# Side-chain requirements at a minibinder interface with a biotin/lipoyl-binding protein

The site on this biotin/lipoyl-binding protein from a Clostridiaceae bacterium posed a problem of mixed chemistry. Exposed methionine and leucine side chains lay among acidic residues, a lysine and backbone groups available for hydrogen bonding. A binder had to cover the nonpolar surface while compensating the polar groups for the water it displaced.

Target sequence: MKTYKVSVNDKEYIVKLEEVDADTAVAQSAAPAAQTVQPTAAASGEGERITAPLQGVILKLHVQPGTAVKSGDIVLIIEAMKLENEVVAPRDGVVQEVFVKEGQTVDAEDALYSLV

Starting minibinder, 76 residues: GLPFSNDPDSEDTQAVFRENPDLKKMYDEIYEAYKAGKVTKEIRRKQQRFNRRLMRLLRQWWRRNGPAVARRRAAQ

All structures and mutational effects described here came from computational prediction, and none was measured. Each candidate was made from the best design so far, called the reference, and compared with it. Mutations were carried forward only where a candidate is said to have become the reference.

## The binder's N-terminal region and helix 3

The first candidate, S5Q/T13M, changed two small polar residues. Binder Ser5 grazed target Gln55, and binder Thr13 lay just within reach of target Met81. Computed binding went down, and no reliable binding arrangement emerged. The longer side chains may have crowded the edge of the interface, but neither mutation was examined alone.

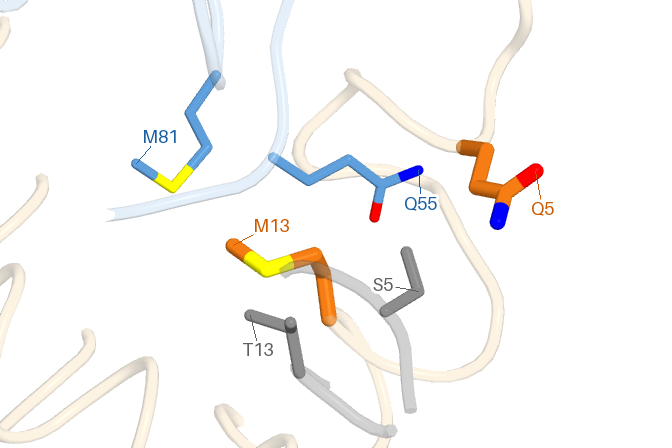
S5Q/T13M beside target Gln55 and Met81, with old side chains in gray, new ones in orange and target residues in blue. Each close-up shows one of several predicted models, with close polar atoms joined by dashes; the text goes by what most predictions agree on, which may be fewer bonds.

Q48K placed a positive charge on helix 3, where binder Gln48 had made marginal contact with target Glu86. The mutation was predicted to be tolerated, with no clear gain. Lys48 only brushed target Val88 and formed no salt bridge, suggesting that nearness to an acidic residue was not enough.

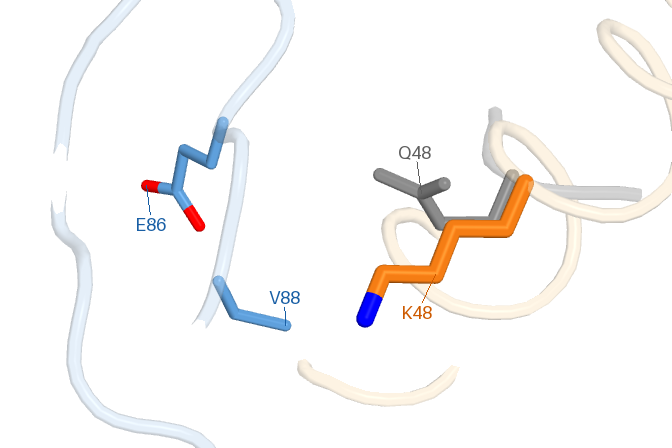
Q48K with target Glu86 and Val88.

Q47T/L54P altered two contacts on helix 3. Binder Gln47 had hydrogen-bonded to target Asn85 and the backbone of target Glu84, while binder Leu54 rested against target Met81. The pair was computed to be unfavorable, and the binder could not be placed with confidence. Threonine may have been too short for those bonds, and proline may have distorted the helix.

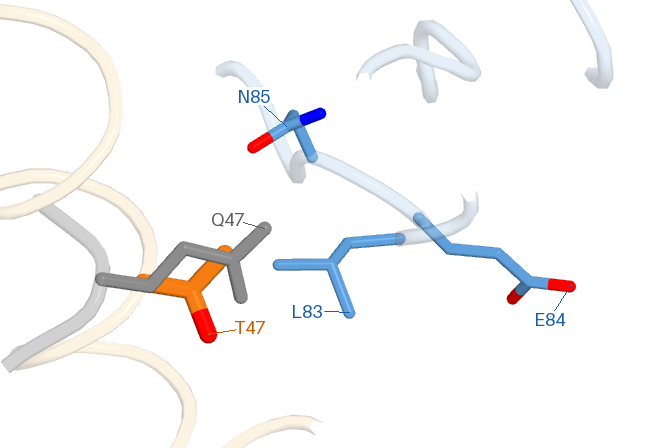
Q47T with target Leu83, Glu84 and Asn85.

Binder Met55, which lay against target Leu54, was enlarged in M55W. This was predicted to be damaging. The geometry of the complex became uncertain, so the cause could only be inferred: a rigid indole may not have fitted where flexible methionine did.

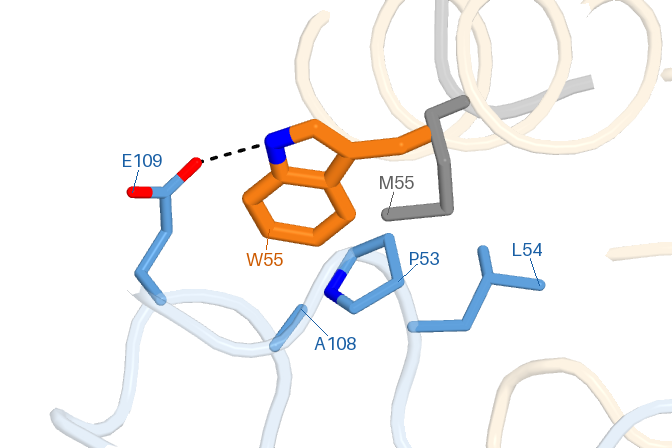
M55W with target Pro53, Leu54, Ala108 and Glu109.

## Helices 1 and 2 around target Met81 and Leu83

F17M replaced binder Phe17, a helix 1 residue in light contact with target Met81. Computed binding was essentially unchanged. Met17 kept the same faint contact, so another nonpolar side chain apparently could stand in for the ring.

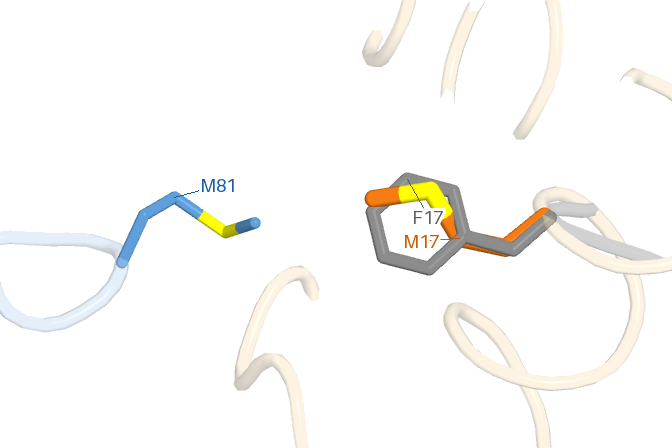
F17M near target Met81, with the old binder superimposed on the new pose.

Y27L removed a tyrosine that lay against target Met81 and Leu83 and hydrogen-bonded to the Met81 backbone. The change was predicted to be tolerated. Leu27 scarcely reached either residue, and binder Pro8 lost its packing against target Lys82. However, binder Tyr31 now bonded to the Met81 backbone, which may have compensated.

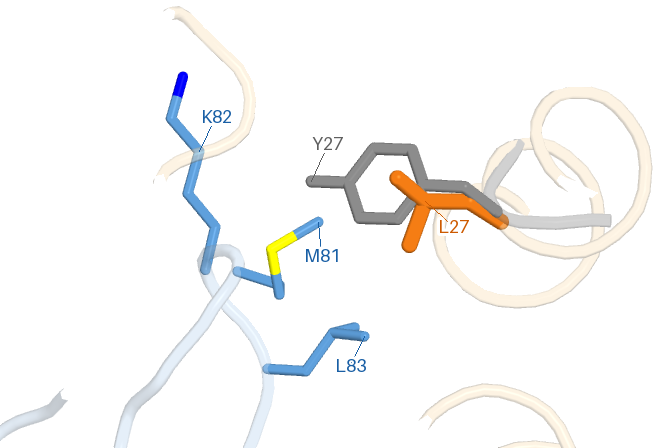
Y27L with target Met81, Lys82 and Leu83.

E32A removed a charge from helix 2 at binder Glu32, which had no persistent target contact. The computed effect was neutral. Ala32 also stayed clear of the target, consistent with a position outside the interface.

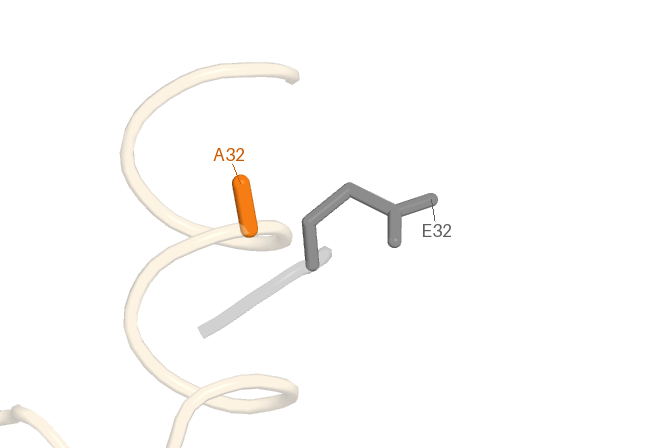
E32A, with no target residue close enough to draw.

In Y34R, arginine replaced a tyrosine that had leaned on target Leu83 and hydrogen-bonded to the backbone of target Glu84. Computed binding went up, and this candidate became the reference. Arg34 preserved both interactions, packed against Glu84 and formed a salt bridge with target Glu86. Its aliphatic stem probably substituted for the ring while its charged tip engaged the acidic strand.

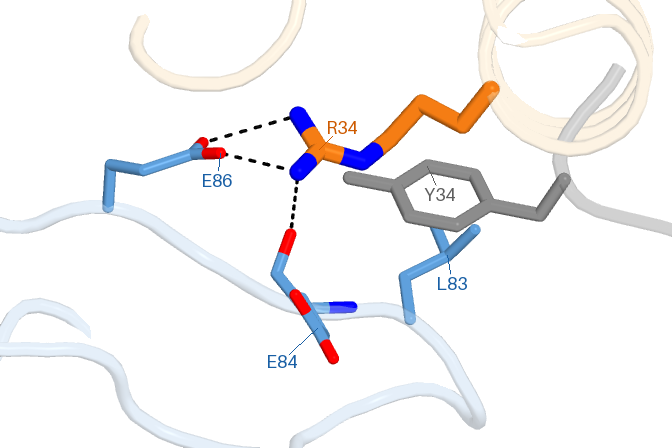
Y34R with target Leu83, Glu84 and Glu86.

Y27D/R59E introduced two carboxylates. Binder Tyr27 had covered target Met81 and Leu83 and bonded to the Met81 backbone, and binder Arg59 had paired with target Glu109. The combination was predicted to be severely damaging and yielded no dependable complex. Charge beside nonpolar residues and repulsion from Glu109 were both plausible causes, but could not be separated.

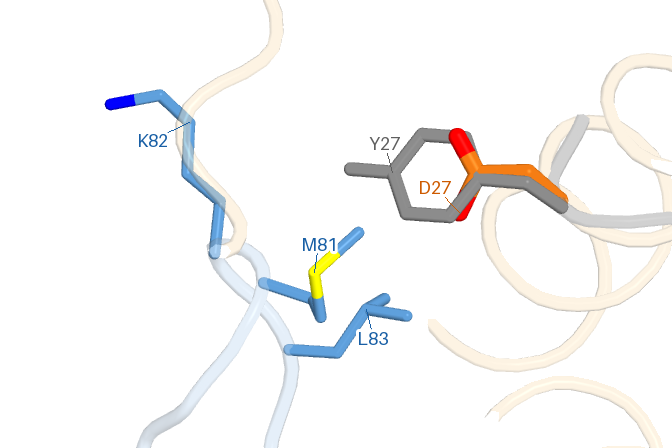
Y27D with target Met81, Lys82 and Leu83, the variant superimposed on the earlier design's pose.

Y31V shortened binder Tyr31, a packing partner of target Leu83. Computed binding stayed about level. Val31 still reached Leu83, so a small nonpolar side chain seemed sufficient, at least with binder Tyr27 present.

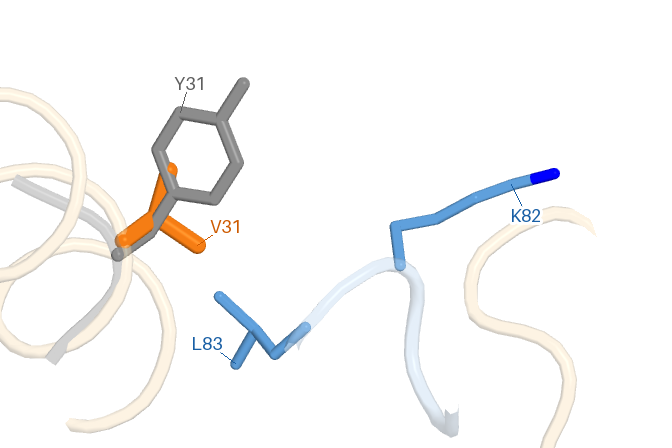
Y31V with target Lys82 and Leu83.

## Helix 3 along target Met81 to Glu86

Q47K exchanged an amide for an amine at binder Gln47, the hydrogen-bond partner of target Asn85 and the Glu84 backbone. It was computed to be unfavorable. Lys47 kept the backbone bond and gained a salt bridge to target Glu86, but lost the bond to Asn85. Binder Arg34 meanwhile gave up its own backbone bond and its Glu86 bridge, pairing with the Glu84 side chain instead. The new charge appeared to compete with an existing network.

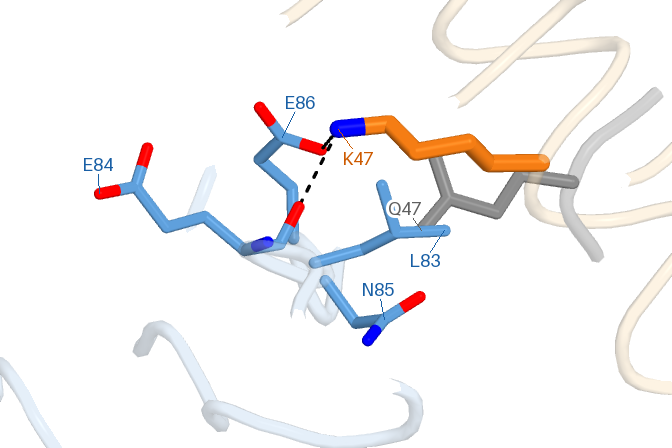
Q47K with target Leu83, Glu84, Asn85 and Glu86.

Binder Asn51 touched target Leu54 and hydrogen-bonded to target Asn85, and N51Q lengthened it by one methylene group. Computed binding fell. Gln51 retained the packing but not the hydrogen bond, suggesting that the reach of the amide mattered.

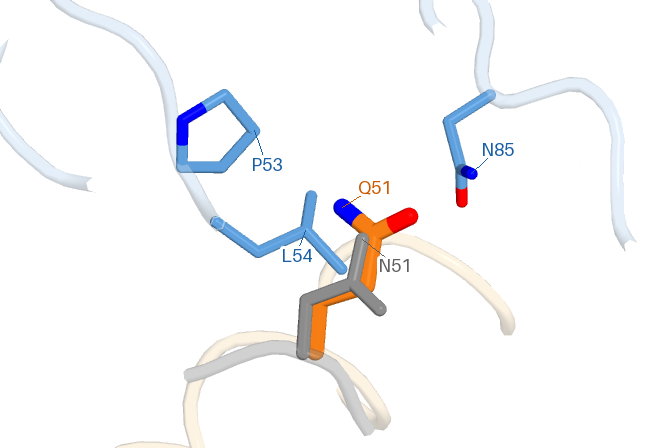
N51Q with target Pro53, Leu54 and Asn85.

F50Y/L54P changed binder Phe50 and Leu54, both of which sat against target Met81. This candidate was computed to be strongly unfavorable, with no well-defined binding mode. Both candidates containing L54P had thus fared poorly, as expected if proline disrupted helix 3. That mutation was never isolated, however, and the added hydroxyl at position 50 may also have contributed.

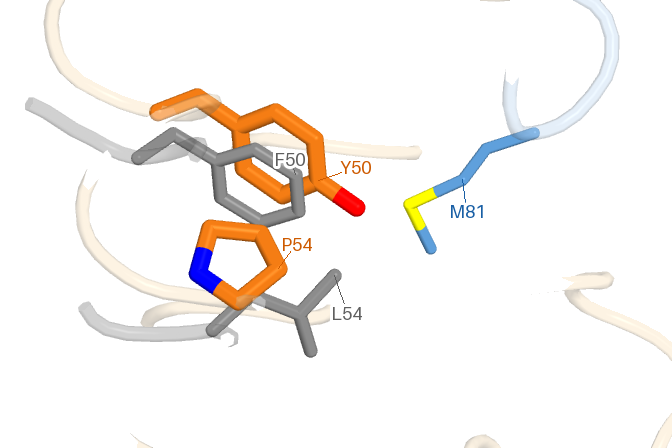
F50Y/L54P with target Met81.

## The N terminus and the periphery of the interface

L2P/P67A introduced a proline in the N-terminal loop and removed one from helix 3. In the reference, binder Leu2 only skimmed target Asp107 and Ala108, and binder Pro67 had no stable target contact. Computed binding rose sharply, and the double mutant became the reference. Pro2 packed against Ala108, Ala67 remained out of contact, and the backbone of binder Gly1 lost its hydrogen bond to Asp107. Proline may have stiffened the loop and alanine may have steadied the helix, but neither could be credited alone.

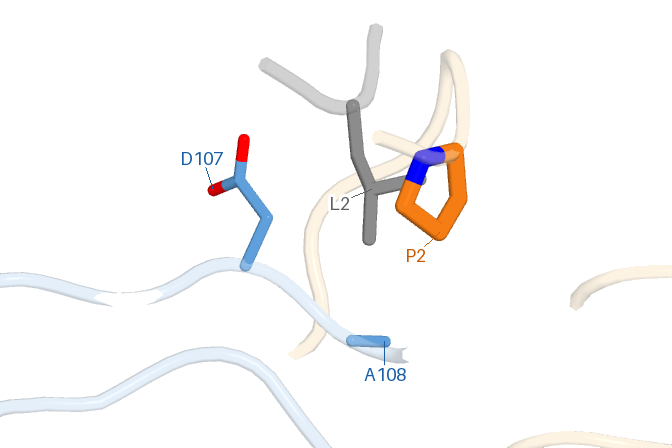
L2P with target Asp107 and Ala108.

E32A was examined again in this new background, where binder Glu32 still lacked a target partner. Once more it was predicted to be tolerated without benefit, and the alanine made no lasting contact.

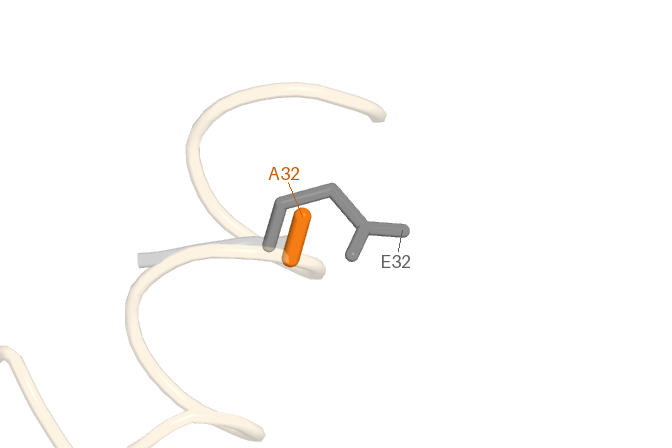
E32A, with no target residue within drawing range.

F17Y added a hydroxyl to binder Phe17, at the fringe of target Met81. A large drop in computed binding followed. Tyr17 still touched Met81 only lightly, and binder Asn6 gained packing against the same residue, so the contacts did not explain the loss. Since methionine had been tolerated here, one possibility was that the hydroxyl fitted poorly in nonpolar surroundings.

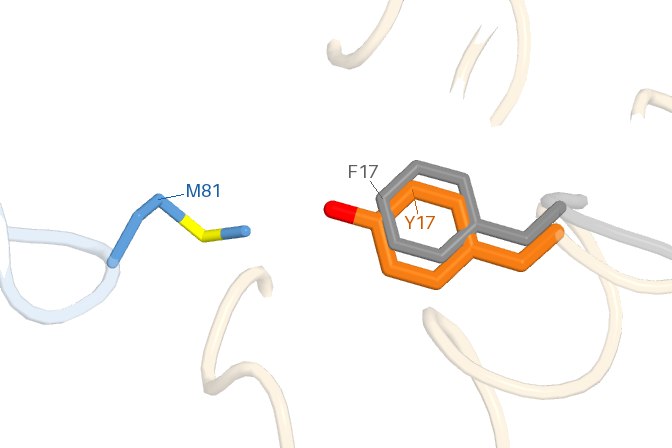
F17Y with target Met81.

D12E lengthened binder Asp12, a helix 1 residue with no sustained target contact. The mutation was predicted to be advantageous, and the candidate became the reference. Glu12 did not engage the target either. Contacts therefore offered no explanation, although glutamate's greater helical propensity may have helped.

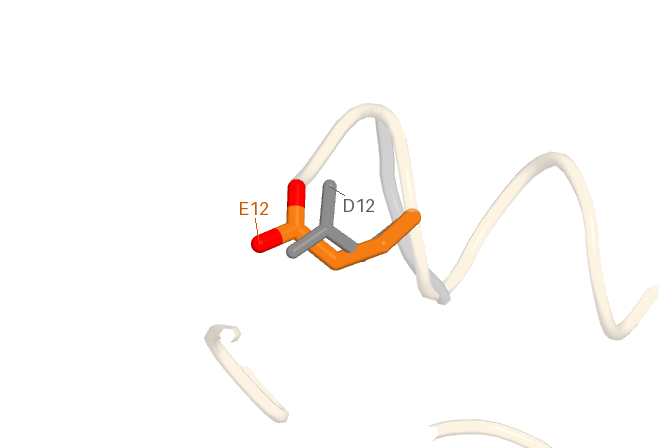
D12E, with no target residue near enough to show.

K25R/A68E changed binder Lys25 in helix 2 and Ala68 in helix 3, neither of which regularly touched the target. Computed binding hardly moved. The new side chains likewise found no partners, which probably accounted for the neutral result.

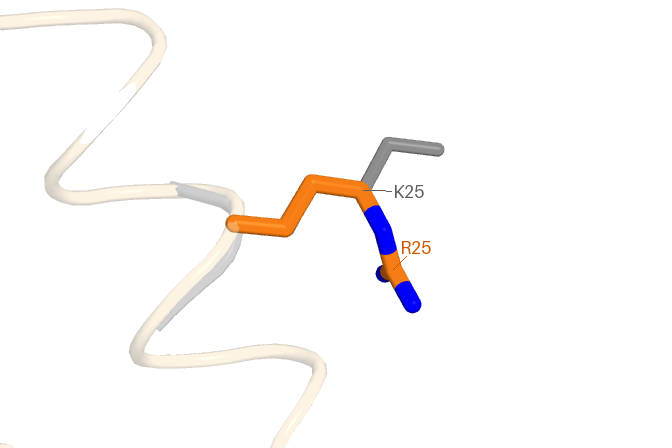
K25R, with no target residue close enough to appear.

Q60E placed an acid at binder Gln60, another helix 3 position without a steady partner on the target. It was predicted to be neutral. Glu60 also stayed out of contact, so its charge presumably had little influence on the interface.

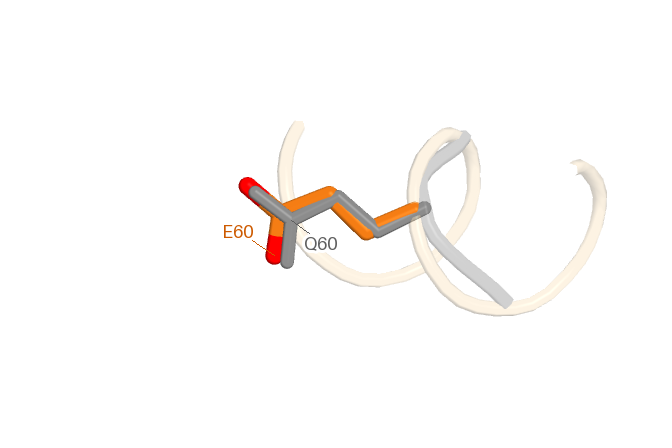
Q60E, with no target residue near enough to draw.

## The whole interface

The best design overall carried L2P/D12E/Y34R/P67A. Its computed binding was far above that of the starting design, and its interface was predicted with confidence.

Final sequence: GPPFSNDPDSEETQAVFRENPDLKKMYDEIYEARKAGKVTKEIRRKQQRFNRRLMRLLRQWWRRNGAAVARRRAAQ

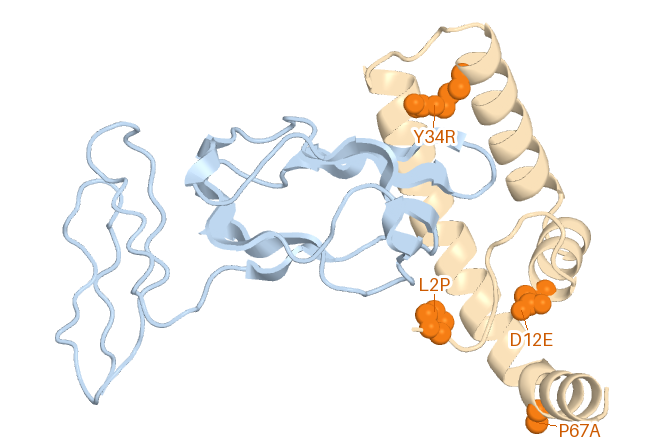
The final complex, with the target in pale blue, the binder in pale orange and side chains that differ from the start as orange spheres.

The predictions favored a nonpolar cover for the target's exposed hydrophobic residues. Binder Pro8, Tyr27, Phe50 and Leu54 surrounded target Met81, binder Tyr27, Tyr31 and Arg34 covered target Leu83, and binder Met55 met target Leu54. Smaller nonpolar residues were tolerated individually at binder positions 27 and 31. Position 55 preferred methionine to tryptophan, and position 17 accepted phenylalanine or methionine but not tyrosine.

Along target Glu84 to Glu86, the predictions favored precisely placed polar groups on the binder: arginine at 34 for packing, a backbone bond and a salt bridge, with glutamine at 47 and asparagine at 51 bonding to target Asn85. In the binder's loop, Asn6 bonded to the backbone of target Gln55 and Asp9 paired with target Lys82, although neither was varied. Binder Pro2 together with Ala67 was also favored, as was Glu12, possibly through effects on the binder's own conformation.

The predictions argued against a competing lysine at binder position 47 and a longer amide at 51. On the weaker evidence of paired mutations, they also disfavored enlarging positions 5 and 13, placing acids at 27 and 59, and putting proline into the contact face of helix 3.